The target was the HTH-type DNA-binding transcriptional activator EutR from Gammaproteobacteria.

Target sequence: MLAMGTMLEEAQPMVSAESVSHQSYRRLLAQAREYVLENSAEPLTVLDLCQQLYVSRRTLQNAFHAILGIGPNAWLKRIRLNAVRRELISPWSERETVKEAAMQWGFWHLGQFATDYQQLFAEKPSMTLHHRLRQWV

Starting minibinder sequence: MSPESRARLERAAARFARANPDASATRGLRQAVRDGISAHEFIRLAGIDPDLFRSDPTLLDELDEIAREQ

The predicted pose of the binder on its target:
Amino acid sequence: MLAMGTMLEEAQPMVSAESVSHQSYRRLLAQAREYVLENSAEPLTVLDLCQQLYVSRRTLQNAFHAILGIGPNAWLKRIRLNAVRRELISPWSERETVKEAAMQWGFWHLGQFATDYQQLFAEKPSMTLHHRLRQWV
Amino acid sequence: MSPESRARLERAAARFARANPDASATRGLRQAVRDGISAHEFIRLAGIDPDLFRSDPTLLDELDEIAREQ
Repeated sequence: MLAMGTMLEEAQPMVSAESVSHQSYRRLLAQAREYVLENSAEPLTVLDLCQQLYVSRRTLQNAFHAILGIGPNAWLKRIRLNAVRRELISPWSERETVKEAAMQWGFWHLGQFATDYQQLFAEKPSMTLHHRLRQWV
Repeated sequence: MSPESRARLERAAARFARANPDASATRGLRQAVRDGISAHEFIRLAGIDPDLFRSDPTLLDELDEIAREQ
């Protein structure tokens, strides 16, 4: 018996309207990810994504919610948290403190930043920095 | 989806949530798997670090298996 979701990729000569729409959203998200990675030194905004990808905010929100279950603002926050973590683990970073790294990426409310960081990485940002000092010294 | 697949998904989602406590990510993962999207592709697009799942190395493959059955 064919698995409905996965077998459409393998067996069907025709693509359903829902499948085409879903594929289009995945392509849009992949393009958004590529753009952000190519500009990883910058805290990009939803407006930047809309302008680069030539889509409305509504279309972008629909794509992100349909595929990822979060909106583009929450997604960009996650990307910025990843950027902070990258700095905290890098021996080449000129940021010596959690505060410096967080502020570089637009996090001005450090209590909320630490909560969001711990929620995403299951570790406090201070512990990430501590591991850098032990690993790279 | 079959009751067996649903039960497998919920057990795997609980394992996912233990590695990634962001509840919105776990909700998104459930929906992605129901839609037949691979868990590896989901976490890549969602910006989730695969190293979070290092201590449970079969999890993403099991989720991919469930997704392929949809």

All structures and binding outcomes described here were computed, and none was measured.

The first step changed the binder's arginine 11 to alanine, and predicted affinity was essentially unaltered. Neither residue at this position in helix 1 made steady contact with the target, so the interface had little to lose. The starting design remained the parent sequence.

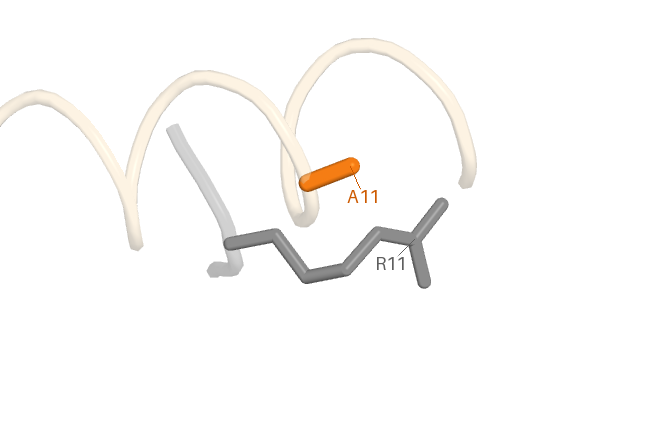
Arginine 11 to alanine, with the old side chain in gray and the new in orange; target residues, blue in these close-ups, are too distant to appear here. Each close-up shows one of several predicted models, with close polar atoms joined by dashes; the text follows the consensus of the predictions, so the two can differ.

When proline 21 to valine was applied to the binder, modelled binding stayed flat. The loop proline had only grazed the target's Ala122, whereas valine rested against the target's Leu120. This small hydrophobic contact brought no evident benefit, and the change was not kept.

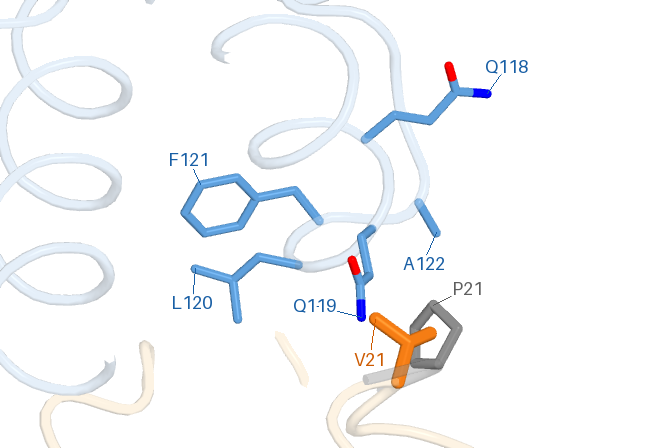
Proline 21 to valine, beside target residues Gln118 to Ala122.

With alanine 67 changed to glycine, the binder was predicted to bind much like the parent sequence. This position in helix 4 had no lasting contact with the target in either form. Glycine tends to loosen helices but appeared tolerable so near the chain's end. The parent sequence was retained.

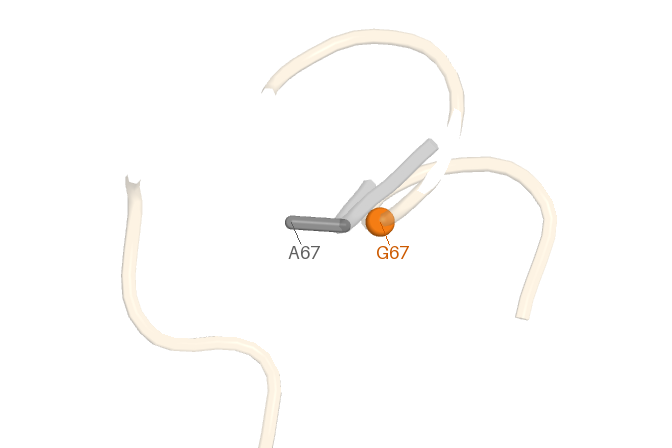
Alanine 67 to glycine, with the old binder laid onto the new pose and no target residue in range.

On changing leucine 45 to tyrosine, predicted binding fell sharply. Leu45, in helix 3, had packed against the target's Leu29 and Ala30 and made a backbone hydrogen bond to its Trp75. The variant could not be placed confidently on the target, which suggested that a larger ring with a polar tip did not fit this hydrophobic patch. Leucine was kept.

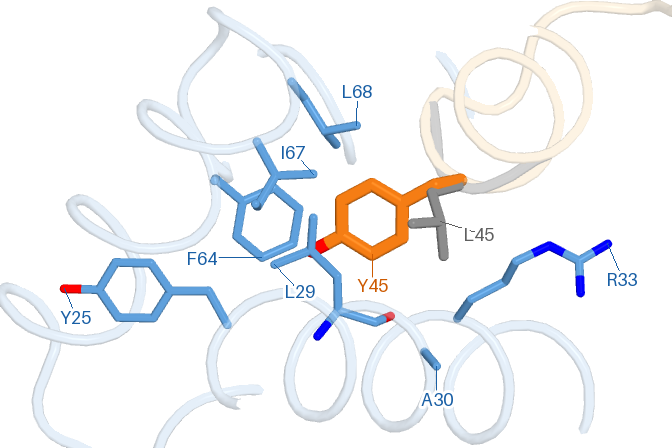
Leucine 45 to tyrosine, laid onto the earlier pose among target residues including Leu29, Ala30 and Leu68.

The variant combining aspartate 22 to threonine, leucine 45 to valine and arginine 68 to alanine greatly underperformed the parent sequence in predicted binding and was discarded. No reliable complex emerged. Threonine could not reproduce the salt bridge from the binder's loop residue Asp22 to the target's Arg78, and valine is shorter than leucine and less suited to a helix. The binder's Arg68 had no steady partner on the target, but the loss could not be assigned to any one change.

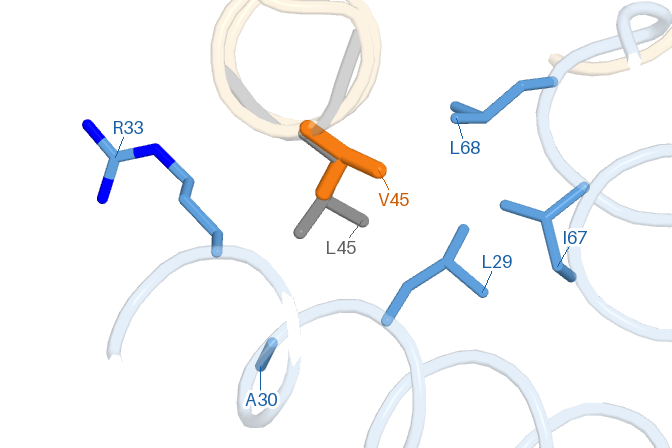
Leucine 45 to valine, laid onto the earlier pose near the target's Leu29, Ala30 and Arg33.

Changing alanine 46 to serine raised predicted binding greatly, and this variant became the parent sequence. Both residues made the same backbone hydrogen bond from helix 3 to the target's Arg78, so the contacts did not explain the gain. A small hydroxyl group may have suited the polar surroundings of that arginine.

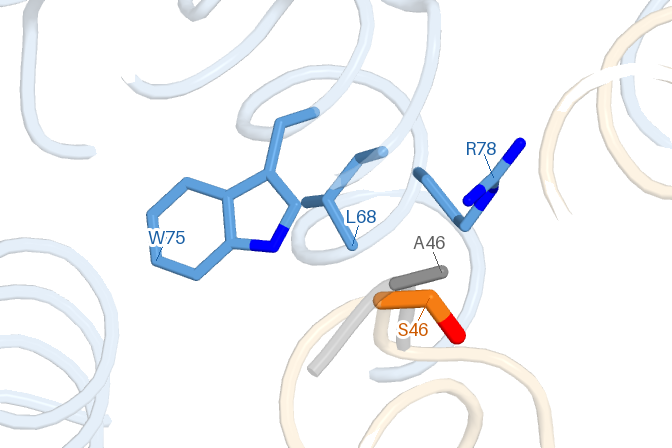
Alanine 46 to serine, with the target's Leu68, Trp75 and Arg78.

For arginine 34 to glutamate, predicted affinity was compromised, and the change was dropped. Neither side chain at this helix 2 position engaged the target steadily. The charge reversal may have disturbed the binder's own electrostatics, but no interface contact accounted for the loss.

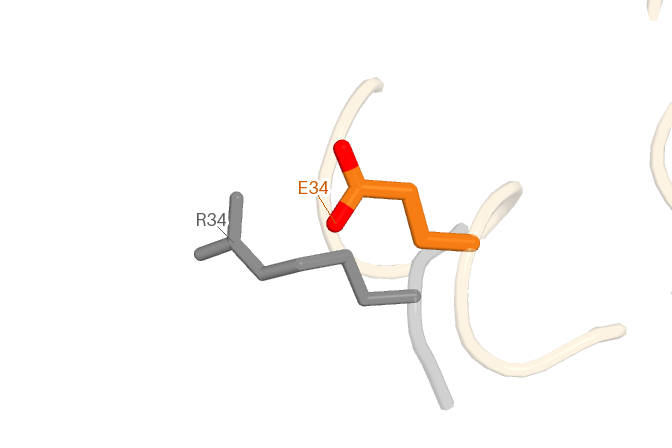
Arginine 34 to glutamate, with no target residue near enough to draw.

When aspartate 35 to asparagine, serine 46 to alanine and arginine 68 to tyrosine were applied together, computed binding stayed about level. Binder residue 35 still lay against the target's His22, and binder residue 68 remained unengaged. The restored Ala46 lacked the hydrogen bond to the target's Arg78 and only brushed its Leu68, Trp75, Ile79 and Asn82. Elsewhere, the binder's Arg44 stopped packing against the target's Arg33, while the binder's Gln31 gained hydrogen bonds to the target backbone at His65 and Ala66. Those bonds may have offset the loss of serine. The parent sequence, with Ser46, stood.

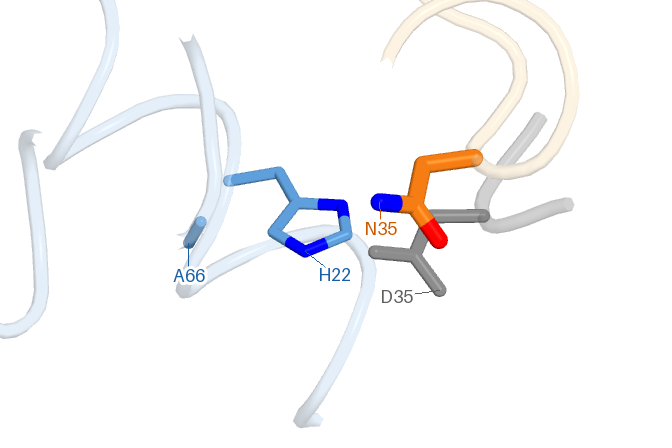
Aspartate 35 to asparagine, with the target's His22 and Ala66.

Changing glutamine 70 to tyrosine left a much weaker predicted binder, which was set aside. The terminal glutamine had made no steady contact, and tyrosine only skimmed the target's Ala17, while the binder's Glu41 gained packing against the target's Arg26. These small differences did not explain the decline.

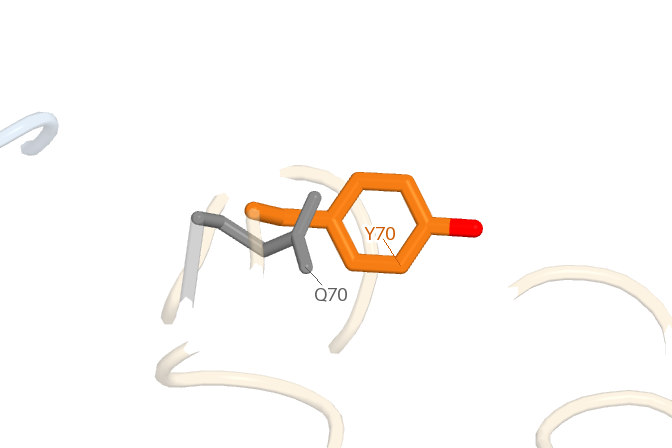
Glutamine 70 to tyrosine, with no target residue close enough to be shown.

On changing phenylalanine 42 to aspartate, expected binding dropped steeply. The ring of Phe42, in helix 3, had rested on the target's Leu68, and without it no convincing bound arrangement was found. Burying a charged carboxylate against leucine is costly, which probably contributed. Phenylalanine was retained.

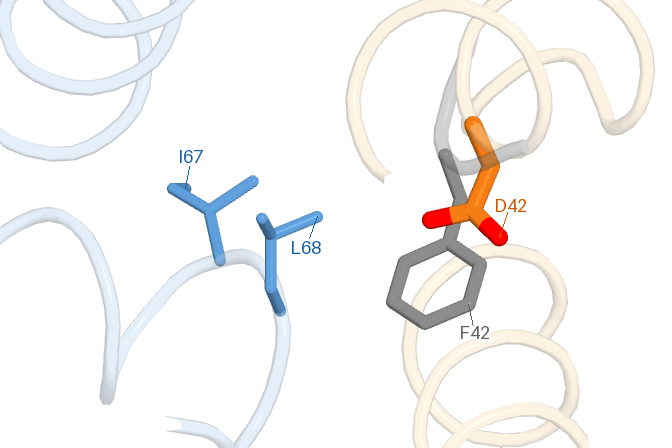
Phenylalanine 42 to aspartate, with the target's Ile67 and Leu68.

The alanine 32 to valine variant fell far short of the parent sequence in modelled binding and was not adopted. Ala32, in helix 2, had lightly touched the target's Ile67, and the variant had no dependable pose. There may have been room for only a methyl group, or branched valine may have unsettled the helix.

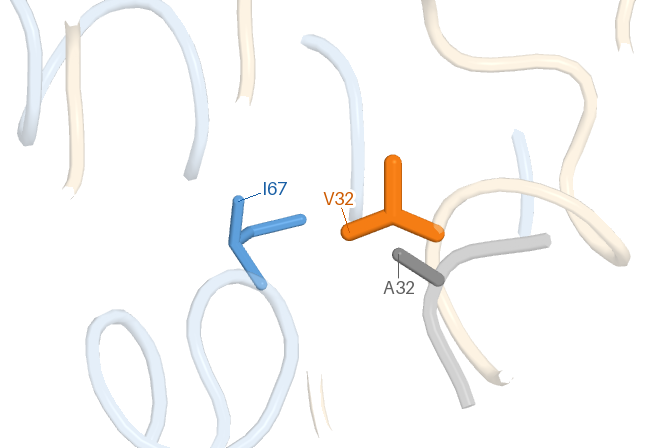
Alanine 32 to valine, beside the target's Ile67.

Changing phenylalanine 42 to serine, arginine 44 to lysine and leucine 45 to proline lowered predicted binding severely, and the parent sequence stayed. The model could not settle on a complex. Lysine preserved the positive charge near the target's Arg33, but the side chains covering the target's Leu68, Arg26, Leu29 and Ala30 were gone, and proline probably distorted helix 3. These effects could not be separated.

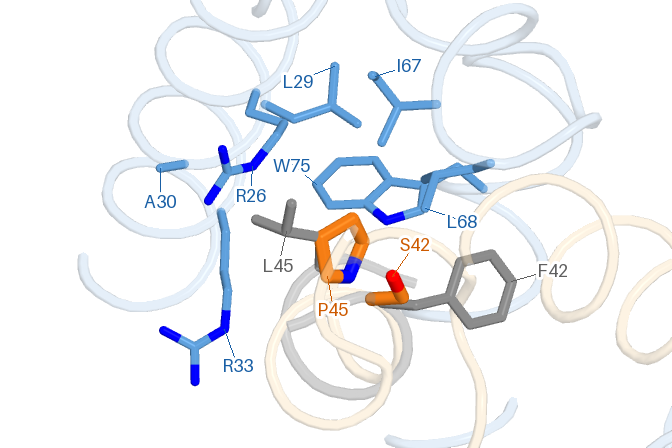
Leucine 45 to proline and phenylalanine 42 to serine, laid onto the earlier pose near the target's Leu29, Ala30, Leu68 and Trp75.

For alanine 12 to leucine, arginine 44 to glutamate and proline 50 to arginine together, predicted affinity improved, and all three entered the parent sequence. The binder's Arg44 had held a like charge beside the target's Arg33. Glu44 kept the packing and backbone hydrogen bond to that residue and added a salt bridge. Since binder positions 12 and 50 made no steady target contact before or after, replacing repulsion with attraction was the likeliest explanation, although it was never tested alone.

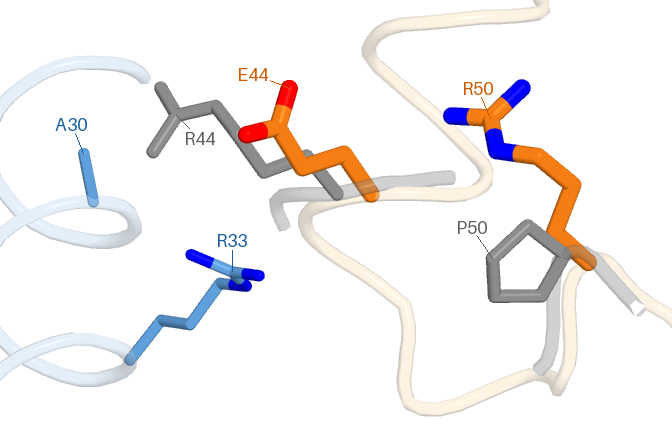
Arginine 44 to glutamate and proline 50 to arginine, with the target's Ala30 and Arg33.

When arginine 34 to glutamate was applied to this new parent sequence, computed binding went down sharply, and the change was again rejected. The position still had no steady target contact, and the binder's Ser24 even gained a hydrogen bond to the target's Arg78. The repeated loss pointed to an indirect role for Arg34 that the contacts did not reveal.

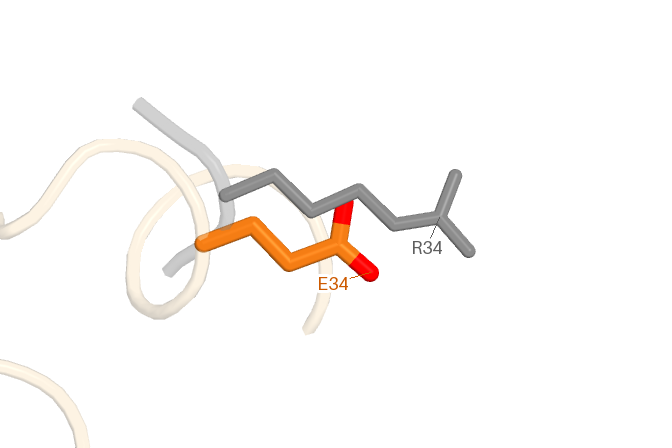
Arginine 34 to glutamate, with no target residue within drawing distance.

With glutamate 41 changed to aspartate, the binder was predicted to be far weaker. Aspartate kept the salt bridge from helix 3 to the target's Arg26 but lost the packing against it. New contacts from the binder's Pro21 to the target's Leu120 and Phe121, and from the binder's Asp22 to that same leucine, did not compensate. Glutamate's extra methylene group thus appeared to matter, and Glu41 was kept.

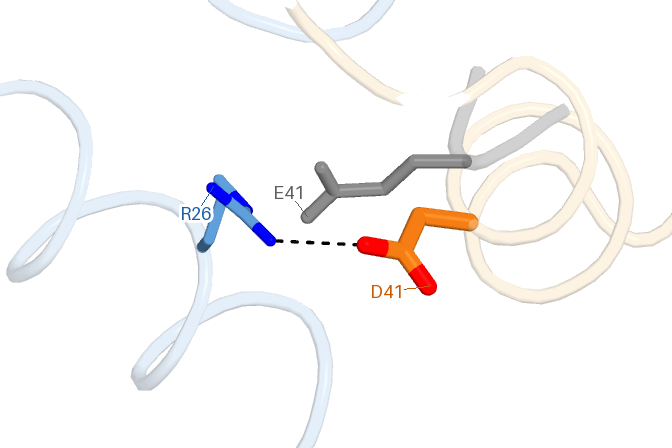
Glutamate 41 to aspartate, beside the target's Arg26.

On changing asparagine 20 to glutamine, predicted binding went up, and the variant became the parent sequence. The loop asparagine had made glancing contact with the target's Gln119 and Leu120, whereas glutamine had no steady partner. The contacts therefore offered no clear reason for the gain.

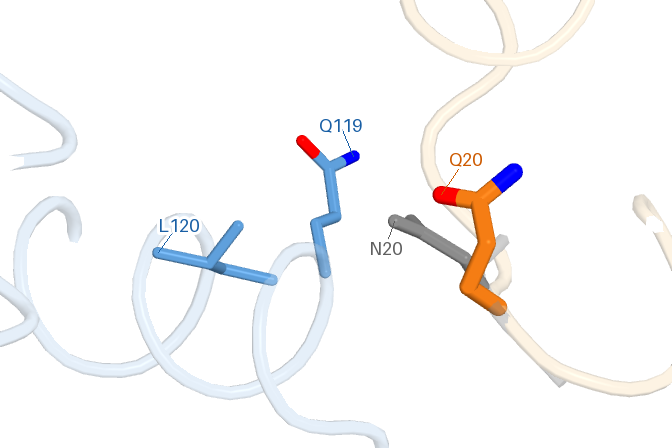
Asparagine 20 to glutamine, with the target's Gln119 and Leu120.

The variant carrying glutamate 41 to lysine, phenylalanine 42 to tyrosine and isoleucine 48 to threonine was predicted to bind far less well than the parent sequence and was discarded. Its placement on the target was uncertain. Judged from the parent complex, lysine would face the like charge of the target's Arg26, tyrosine would bring a hydroxyl toward its Leu68, and threonine would offer less nonpolar surface to its Arg78. Any of these could have contributed.

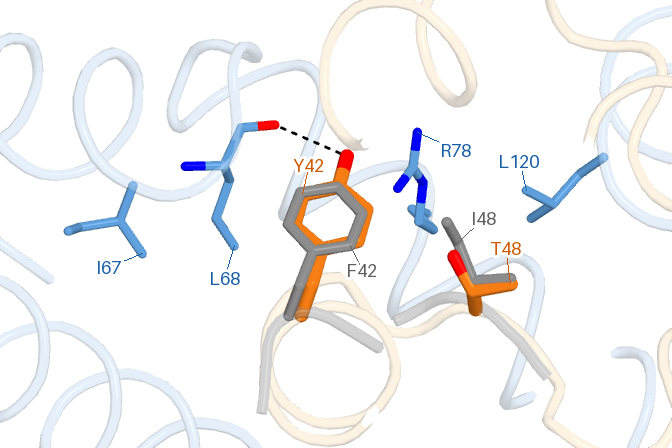
Phenylalanine 42 to tyrosine and isoleucine 48 to threonine, with the target's Ile67, Leu68, Arg78 and Leu120.

Changing glutamate 44 to glutamine, isoleucine 48 to valine and leucine 52 to glutamate reduced modelled binding greatly, and none was carried forward. No trustworthy pose was obtained. Glutamine removed the charge paired with the target's Arg33, valine shortened the loop side chain lying on its Arg78, and glutamate put a charge where leucine had met its Phe121. The share of each was unknown.

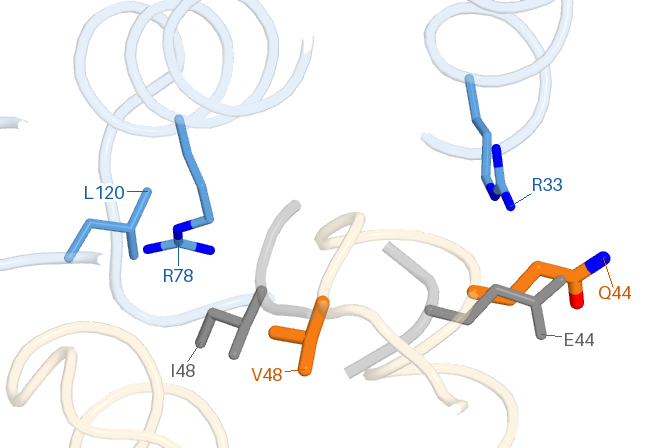
Glutamate 44 to glutamine and isoleucine 48 to valine, with the target's Arg33, Arg78 and Leu120.

The best design overall carried alanine 12 to leucine, asparagine 20 to glutamine, arginine 44 to glutamate, alanine 46 to serine and proline 50 to arginine. It was predicted to bind far better than the starting design, with a confidently modelled interface.

Final sequence: MSPESRARLERLAARFARAQPDASATRGLRQAVRDGISAHEFIELSGIDRDLFRSDPTLLDELDEIAREQ

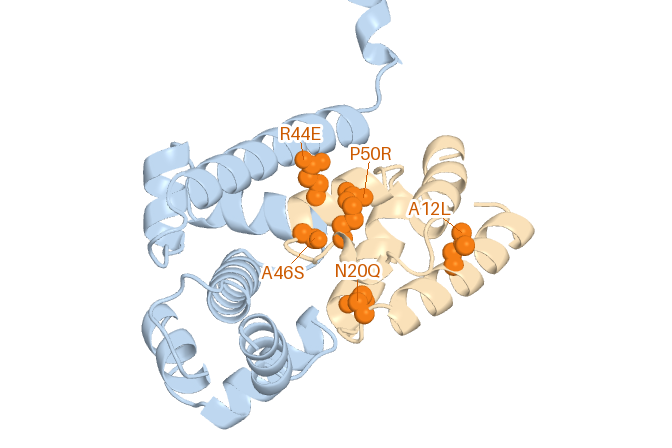
The final complex, with the target in pale blue, the binder in pale orange and side chains that differ from the start as orange spheres.

Taken together, the predictions favored a binder whose helix 3 presented hydrophobic side chains flanked by acidic ones. The binder's Phe42 covered the target's Leu68, and the binder's Leu45 covered the target's Leu29 and Ala30. Glutamates at binder positions 41 and 44 paired with the target's Arg26 and Arg33, and at position 41 the shorter aspartate was no substitute. Serine was preferred to alanine at position 46 when compared alone, and the binder's Leu45, Ser46 and Gly47 made backbone hydrogen bonds to the target's Trp75, Arg78 and Asn82.

Around this core, the favored design met the target's Arg78 with acidic Asp22 and nonpolar Ile48, and the target's Phe121 with Asp49 and Leu52. On the other side, the binder's Gln31 hydrogen-bonded to the target backbone, while its Asp35 and Ile37 lay against the target's His22 and Ile67. The predictions disfavored aspartate at binder position 42, tyrosine at 45, valine at 32, and combinations that removed salt bridges while trimming hydrophobic contacts. They also disfavored glutamate at 34 and tyrosine at 70, so a binder position without steady target contact was not necessarily free to vary.